# Fitting a minibinder to the antitoxin HigA

A phenylalanine on one of the target's helices stands at the middle of this site, in a hydrophobic patch rimmed by polar and charged residues. The target is a bacterial addiction module antidote protein of the HigA family, and the binder is a 93-residue helical miniprotein.

Target sequence: MTAKRPSKSRVRMSHPGAILRDNFLKTHGLSVYRVAKEIGVPLPRLNDIILAKRGISAEMGVLLARYFGTSEDFFVNLQGDFDRRNAERALKVRLAAIRPVVCRRN

Starting binder: DDELEEAELARDQALSFLSRIAREAARYPRRRDFYIRTALNFAEQYAGPGSPEEAYDLVEQAFGSHRELLRALRRALEERIERRAEERERERQ

A model of the two together, with the target as the first chain:
Amino acid sequence: MTAKRPSKSRVRMSHPGAILRDNFLKTHGLSVYRVAKEIGVPLPRLNDIILAKRGISAEMGVLLARYFGTSEDFFVNLQGDFDRRNAERALKVRLAAIRPVVCRRN
Amino acid sequence: DDELEEAELARDQALSFLSRIAREAARYPRRRDFYIRTALNFAEQYAGPGSPEEAYDLVEQAFGSHRELLRALRRALEERIERRAEERERERQ
Repeated sequence: MTAKRPSKSRVRMSHPGAILRDNFLKTHGLSVYRVAKEIGVPLPRLNDIILAKRGISAEMGVLLARYFGTSEDFFVNLQGDFDRRNAERALKVRLAAIRPVVCRRN
Repeated sequence: DDELEEAELARDQALSFLSRIAREAARYPRRRDFYIRTALNFAEQYAGPGSPEEAYDLVEQAFGSHRELLRALRRALEERIERRAEERERERQ
């Protein structure tokens, strides 16, 4: 039985699509339609990312980096950080059972 | 406990994001205002309306190695806090 967690936004990791939606698009007055048109991708593809249905791929990441004028890896790394943190949480028990080879004795 | 662990993970993510924004703002000075606005919006969303100190703490940690950018962000954040305080004072009169 899974305990219900508080729903405050500050206690939950933000999906990269939500960060893109809220902190890049909304904050700067940009529509999903305009961004999709200007970077040359199908609107549904970008919309799925904004709705957190799809992660940011390498292709999409470099297009967004060019559009927003960031380093080429900014959005890919944003996605990678999110995926790593989620994997670490999901694998907590399994990771504890793995003894690092660098810590083993002969 | 699970709630504390999730809060810690969310804070780590927030610091990572703001640190990446700080690096972009330092690397691309002509786009500085864009990134400062993005960082402020994110820090306030994370901290919520009742916890301006938490937004300050995040900004201090993420931008600590970028002194000029940190000063600009602190000024903007303080201005927003002052504006809200002035609005509450007018509402009481």

Every structure and binding outcome here is computed rather than measured.

That phenylalanine is the target's Phe74, and the binder's first helix surrounds it with Phe17, Arg20, Ile21 and Glu24. The second helix lies along the target's Asn23, Phe24, Thr27 and His28. Each step makes several swaps in the working design, the best sequence so far, and they carry forward only if predicted binding improves.

## Step 1: E24D/F34L

The binder's Glu24, in helix 1, hydrogen-bonds to target Ser71 and lies against Thr70 and Phe74. Its Phe34, in helix 2, nests among target Phe24, His28 and Phe68. According to the prediction, this variant binds worse than the working design.

Asp24 keeps the hydrogen bonds but gives up the packing, and Leu34 only grazes its neighbours. Both side chains are smaller, so poorer coverage is the likely cost.

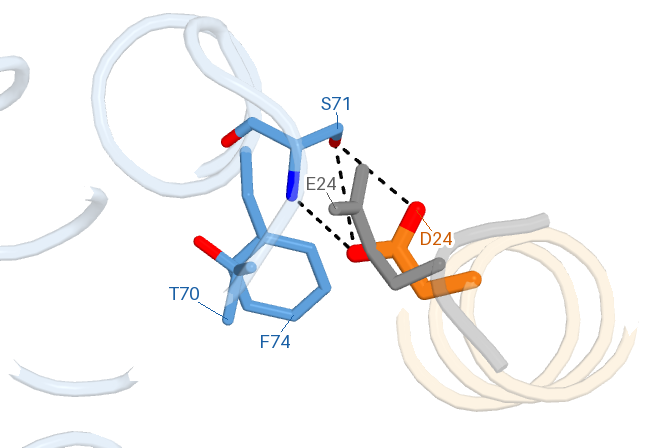
E24D beside target Thr70, Ser71 and Phe74, with the old side chain gray, the new one orange and target residues blue. Dashes in these pictures mark polar contacts in a single prediction; a bond that most other predictions lack is treated as absent in the text.

## Step 2: E24A/Y46M

Alanine removes the carboxylate that holds target Ser71, while methionine replaces a helix 2 tyrosine resting on target Arg10. Here the pair sharply lowers predicted binding.

No reliable pose emerges. Alanine cannot make glutamate's hydrogen bonds, a plausible cause, though Y46M may contribute.

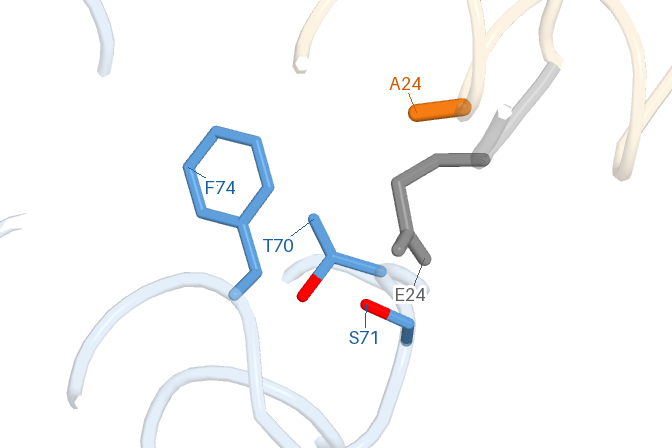
E24A with target Thr70, Ser71 and Phe74.

## Step 3: E24Y/R31K

Glu24, facing target Ser71, becomes aromatic. Lysine replaces the binder's loop residue Arg31, which packs and hydrogen-bonds at target Gly69. Here's what this does to the binder: it lowers predicted affinity.

Tyr24 bonds to target Ser71 and Asp73 but misses the Ser71 backbone, and Lys31 keeps its hydrogen bond without the packing. The hold on this target loop probably loosens.

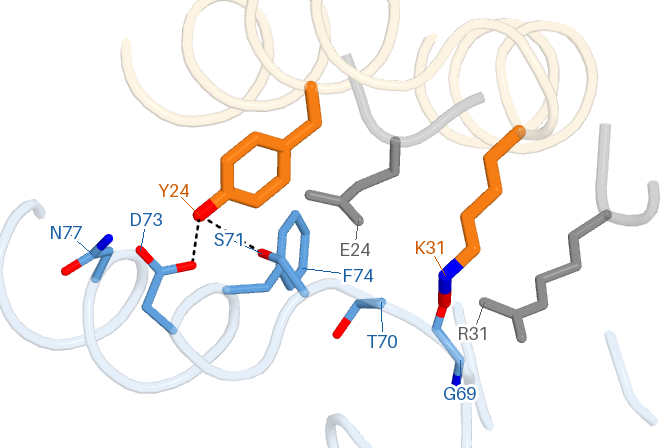
E24Y/R31K near target Gly69, Ser71, Asp73 and Phe74.

## Step 4: R37K/F42L/Q45R/S51R

Along binder helix 2, Arg37 contacts target Thr27 and His28, Phe42 covers Ile19 and Asn23, and Gln45 bonds to Asn23. Ser51, in a loop, brushes target Arg10. The variant is predicted to bind far worse than the working design.

The pose shifts, with Lys37 and Leu42 both shedding contacts. Arg45 pairs with target Asp22 but approaches the like-charged Arg21. Losses along the helix seem to outweigh the new salt bridge.

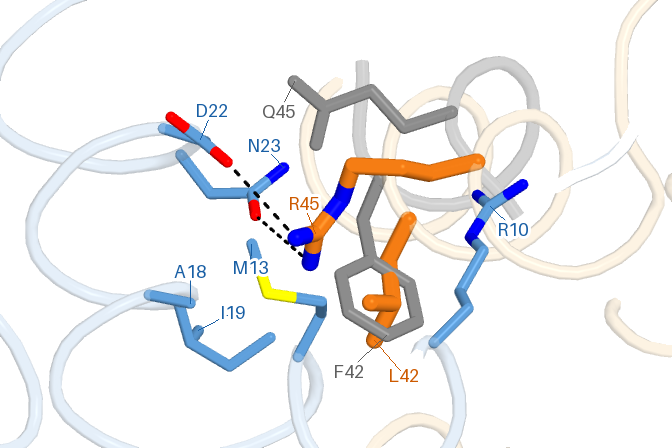
Q45R and F42L near target Ile19, Asp22 and Asn23.

## Step 5: D12N/F17M/R37N/E54K

The binder's Phe17 fills the patch formed by target Ile19, Phe24, Phe74 and Leu78. Asp12 skims target Arg85, Arg37 holds target Thr27, and Glu54 in helix 3 pairs with target Arg10. Here the swaps greatly reduce computed binding.

In a shifted pose, Met17 slides toward target Pro16 and Phe82, and Asn12 gains a backbone hydrogen bond with Arg85. Asn37 lets go, and Lys54 faces a like charge. Lost aromatic packing and repulsion could both matter.

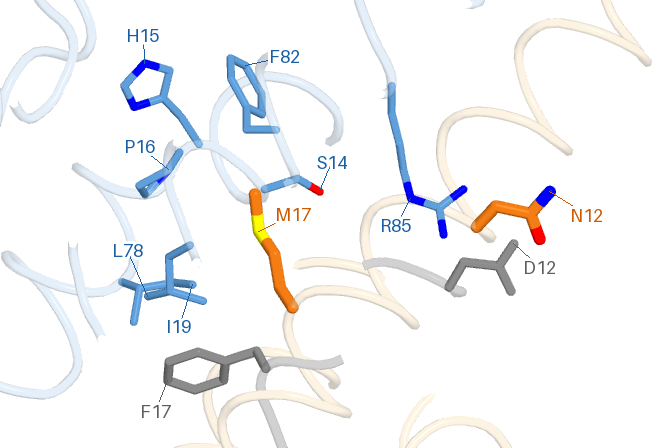
F17M and D12N near target Pro16, Leu78, Phe82 and Arg85.

## Step 6: E6W/A10E/Q45Y/Y46Q

Early in binder helix 1, Glu6 lightly touches target Val11 and Arg12, while Ala10 sits snugly against them. Gln45 and Tyr46 meet target Asn23 and Arg10, respectively. The effect on this binder is a large drop in predicted affinity.

Trp6 lies on target Val11 and Arg89, and Glu10 pairs with target Arg10, but positions 45 and 46 nearly disengage. The gains apparently fail to offset a weakened helix 2.

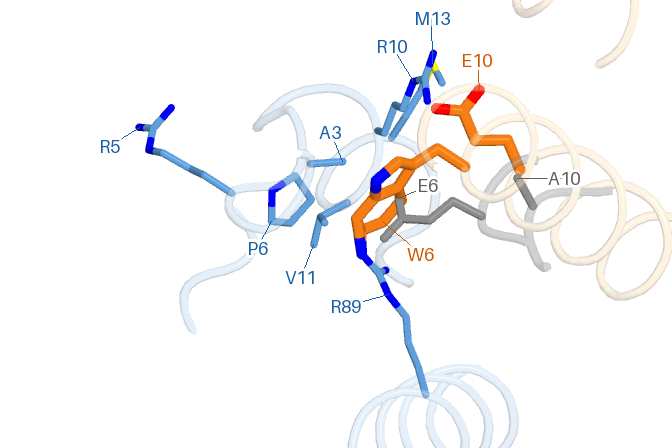
E6W and A10E near target Arg10, Val11 and Arg89.

## Step 7: E5D/A10V/Q45S/Y46F

Glu5, in binder helix 1, forms a salt bridge with target Lys92. The other swaps revisit the contacts with target Val11, Asn23 and Arg10. The prediction has this variant binding worse than the working design.

Val10 keeps alanine's contacts, but Asp5, Ser45 and Phe46 find no steady partner. Shorter polar side chains probably cannot span the gaps.

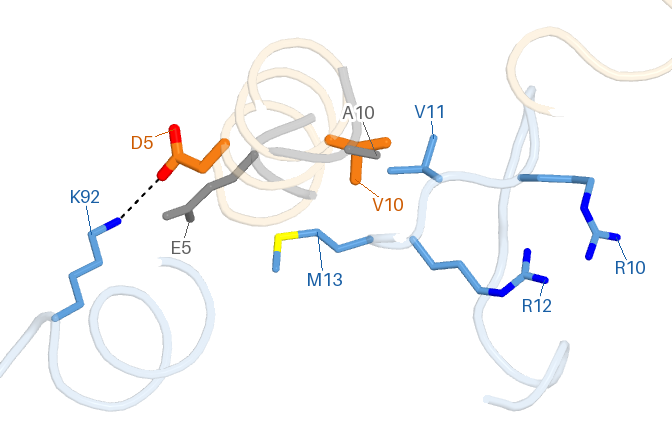
A10V and E5D with target Val11, Arg12 and Lys92.

## Step 8: A10K/R27Y

The binder's Ala10 rests on target Val11 and Arg12, and its Arg27, ending helix 1, bonds to target Ser71. Here modelled binding falls steeply.

Lys10 sits close to target Arg10, and Tyr27 makes no lasting contact. Repulsion from this basic stretch is a likely contributor.

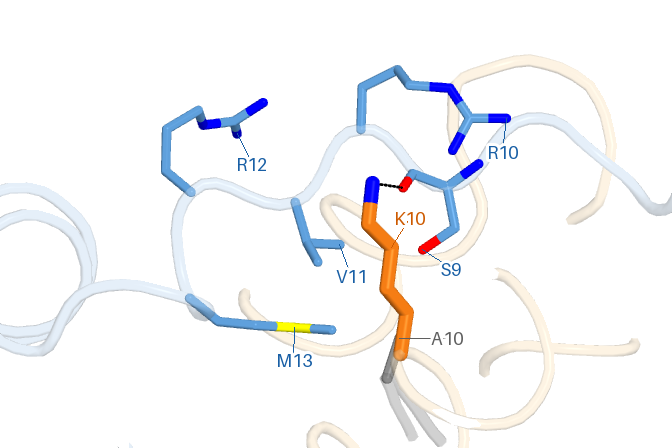
A10K beside target Arg10, Val11 and Arg12.

## Step 9: E5Y/R20V

Both helix 1 residues form salt bridges, Glu5 with target Lys92 and Arg20 with target Asp81. Arg20 also lies across target Phe74 and Asn77. What these swaps do is lower predicted affinity.

Val20 touches target Phe74 and Leu78, Tyr5 is unengaged, and the binder's Phe17 moves toward target Pro16. The added hydrophobic contact seems a poor trade for the charge pairs.

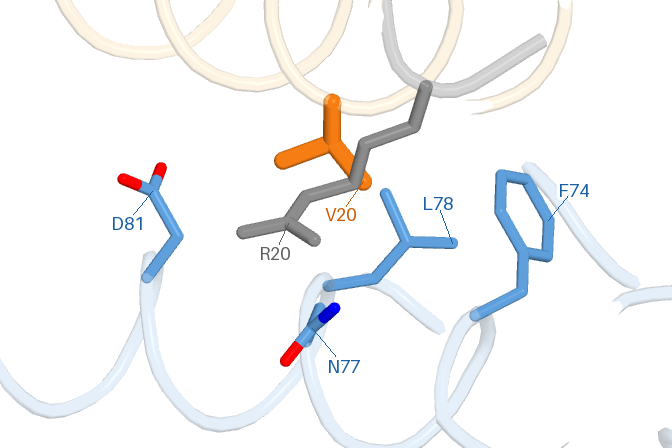
R20V among target Phe74, Asn77, Leu78 and Asp81.

## Step 10: E6I/A10L/E24K/S51H

The binder's Glu6, Ala10 and Ser51 lie by the target's Arg10 to Arg12 stretch, while E24K reverses the charge facing target Ser71. This variant is expected to bind far worse than the working design.

The complex is too uncertain to read. Lysine cannot accept a hydrogen bond from the Ser71 backbone, which may be part of the reason.

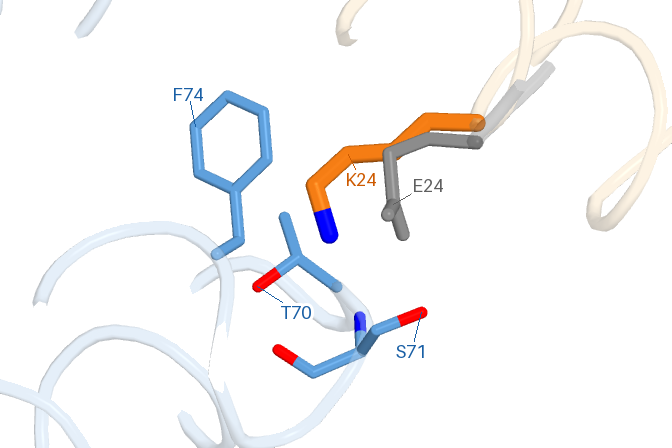
E24K laid onto the earlier design's pose, with target Thr70, Ser71 and Phe74.

## Step 11: E3I/E5P/F17I/E24F

All four sit in binder helix 1: Glu3 grazes target Arg5, Glu5 pairs with target Lys92, Phe17 fills the hydrophobic patch, and Glu24 holds target Ser71. Here the combination cuts predicted binding severely.

There is no dependable pose. Removing both the central ring and the carboxylate at 24 is plausibly costly, and proline may fray the helix.

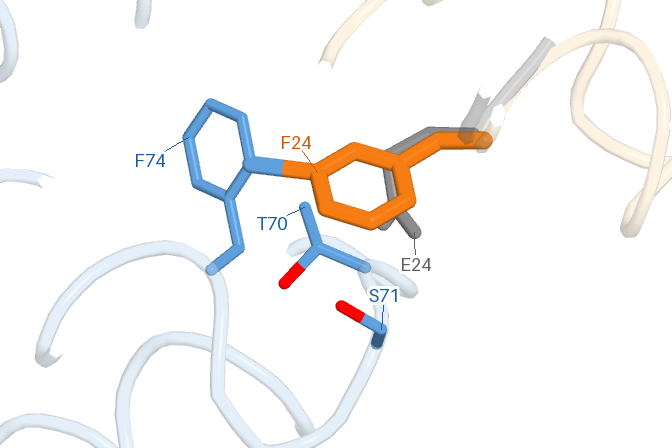
E24F with target Thr70, Ser71 and Phe74.

## Step 12: A7F/A10P/R31Q/Y46N

The binder's Ala7 and Ala10 face target Val11, its Arg31 holds target Gly69, and its Tyr46 leans on target Arg10. The result for this binder is much lower computed affinity.

Its placement is unresolved, so contacts offer no explanation. Proline within helix 1 is one suspect, since it interrupts backbone hydrogen bonding.

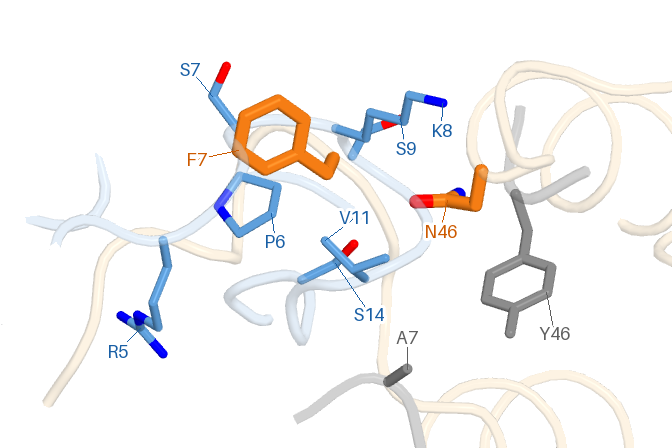
A7F and Y46N laid onto the earlier design's pose, near target Pro6, Ser9 and Val11.

## Step 13: Q13K/R31E

Gln13, in binder helix 1, lies between target Met13 and Arg85 and bonds to the Ser14 backbone. Arg31 bonds to the backbone of target Gly69. According to the prediction, the variant binds far worse than the working design.

No trustworthy pose results. Lysine would bring positive charge near target Arg85, and glutamate cannot donate a hydrogen bond to a backbone carbonyl, so either could be responsible.

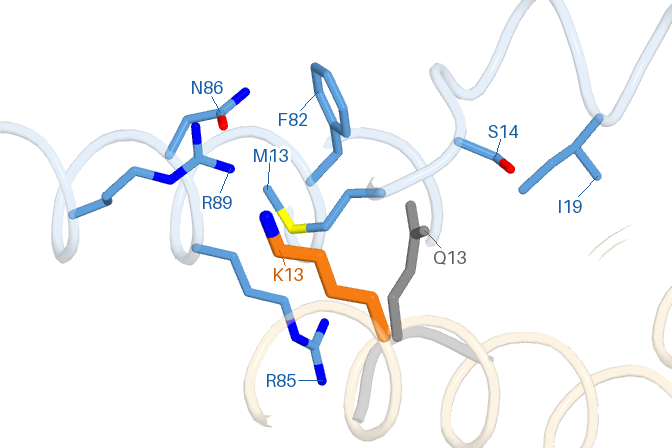
Q13K laid onto the earlier design's pose, with target Met13, Ser14 and Arg85.

## Step 14: A7G/L9H/E24K/N41I

Ala7 and Leu9 in binder helix 1 make only glancing contacts. Glu24 bonds to target Ser71, and Asn41 in helix 2 bonds to target Asn23 and Thr27. Here predicted binding drops heavily.

Again the binder finds no clear position. Both helices give up hydrogen-bonding groups, and glycine may also destabilize the first.

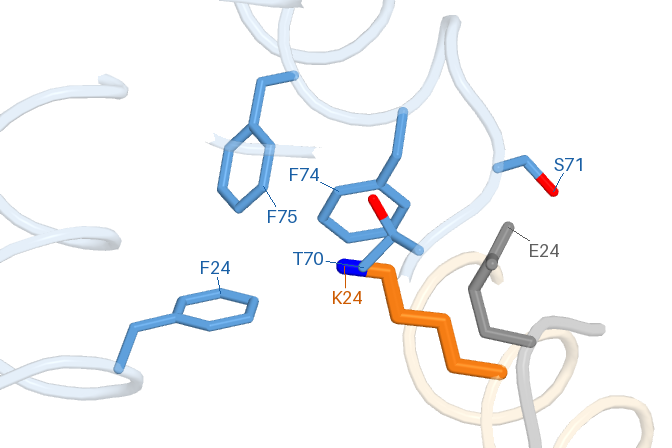
E24K laid onto the earlier design's pose, near target Phe24, Ser71 and Phe74.

## Step 15: E5R/A7F/R20E/E24P

These swaps reverse the binder's charges opposite target Lys92 and Asp81, enlarge Ala7 beside target Val11, and put proline opposite target Ser71. Their effect is to lower modelled affinity greatly.

The pose shifts and both salt bridges vanish. Phe7 finds target Pro6 and Glu20 reaches target Ser71, while Pro24 merely rests on target Thr70. Mismatched charges and a strained helix probably combine.

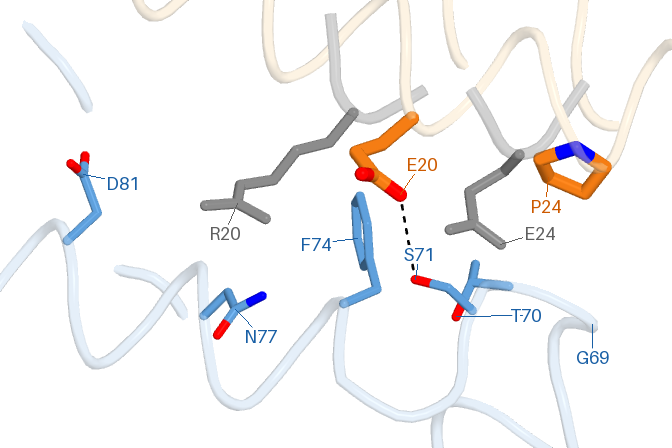
E24P and R20E near target Thr70, Ser71, Phe74 and Asp81.

## Step 16: A47T/P49S

Ala47, ending binder helix 2, just reaches target Arg10, and Pro49 in the following loop has no steady contact. This variant is predicted to bind better than the working design, and both swaps carry forward.

Neither new residue engages the target, and some contacts elsewhere fade, including binder Phe17 against target Phe74. The contacts do not explain the gain, though the turn after helix 2 may settle differently.

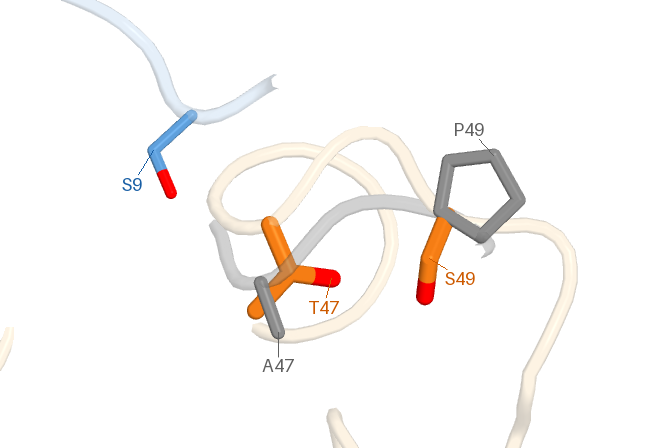
A47T/P49S with target Ser9.

## Step 17: E3D/A10E/Y28W/Y35W

Binder Glu3 skims target Arg5, and Ala10 rests on target Arg12. Tyr28 in the loop and Tyr35 in helix 2 touch target Thr70, with Tyr35 also bonding to the Phe68 and Gly69 backbone. Here predicted binding holds about steady, so the swaps are not kept.

In a shifted pose, Asp3 is free and Glu10 stays on target Arg12. Trp28 meets target Ser71, and Trp35 spreads over target Phe24, Thr70 and Phe74. Extra packing may balance the lost hydrogen bonds.

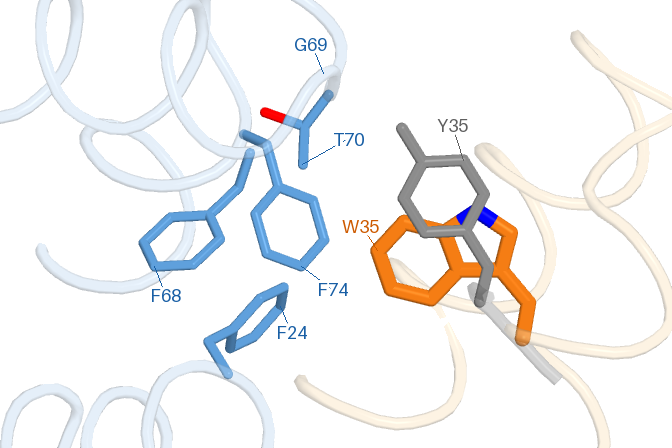
Y35W among target Phe24, Phe68, Thr70 and Phe74.

## Step 18: E24D/Q45K/T47L/E60R

The binder's Glu24 and Gln45 bond to target Ser71 and Asn23, respectively. Its Thr47 and helix 3 residue Glu60 have no steady partners. These swaps leave computed affinity essentially unchanged, and the working design stands.

Asp24 preserves the Ser71 bonds, Lys45 lies against target Asp22, and Leu47 and Arg60 add little contact. Aspartate is evidently tolerable here, which casts suspicion on F34L in step 1, although the backgrounds differ.

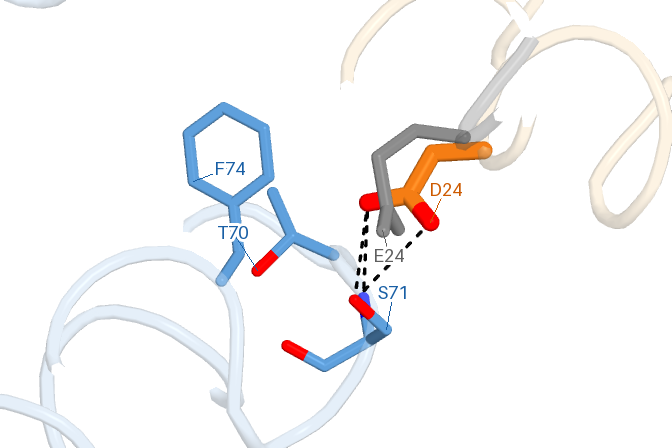
E24D beside target Thr70, Ser71 and Phe74.

## Step 19: Y35F/N41S/E79A/E86R

Binder Tyr35 bonds to the backbone of target Phe68 and Gly69, and Asn41 bridges target Asn23 and Thr27. Glu79 and Glu86, in binder helix 4, make no steady contact. The prediction has this variant binding better than the working design, and all four swaps are kept.

Phe35 stays on target Thr70 without its hydrogen bonds, and Ser41 retains asparagine's contacts. The binder's Phe17 and Phe34 regain target Phe74 and Phe24, respectively. Better aromatic seating may explain the gain, but no swap is isolated, and the helix 4 pair could act indirectly.

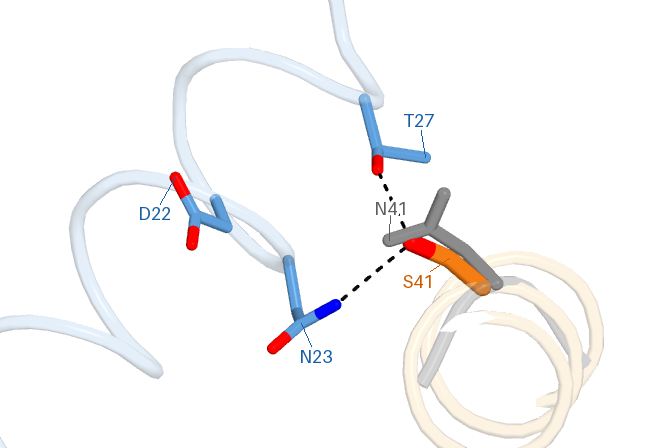
N41S with target Asp22, Asn23 and Thr27.

## What this target wants

The best design by predicted binding carries Y35F/N41S/A47T/P49S/E79A/E86R.

Final binder: DDELEEAELARDQALSFLSRIAREAARYPRRRDFFIRTALSFAEQYTGSGSPEEAYDLVEQAFGSHRELLRALRRALEARIERRARERERERQ

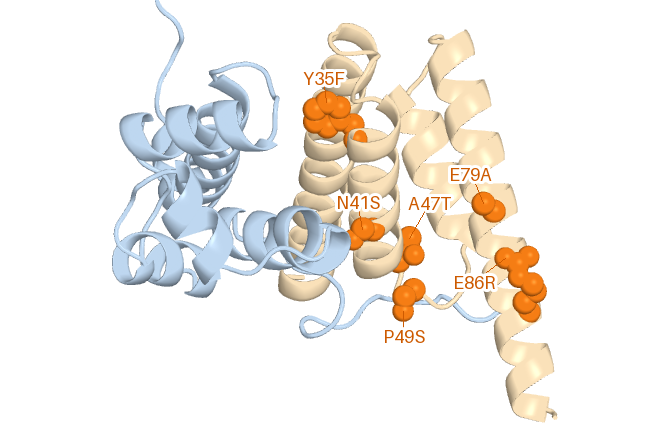
The final complex, with the target pale blue, the binder pale orange and side chains that differ from the start as orange spheres.

The predictions favor a hydrophobic centre, with binder Phe17, Ile21, Phe34 and Phe42 covering the patch around target Ile19, Phe24 and Phe74. Position 35 accommodates different aromatic rings and can do without a hydroxyl.

Around that centre, they favor a carboxylate at binder position 24 for target Ser71, Arg20 for target Asp81, and Glu5 for target Lys92. Binder Gln13, Arg31 and Arg37 supply hydrogen bonds to the target backbone, and a small polar residue at 41 suits target Asn23 and Thr27. Since swaps always come in groups, these assignments are inferences.

The predictions disfavor combinations that remove the carboxylate at 24, shrink the central rings, put proline in helix 1, or bring positive charge near target Arg10. Both improvements leave the central side chains in place and make modest changes at the rim or away from the interface.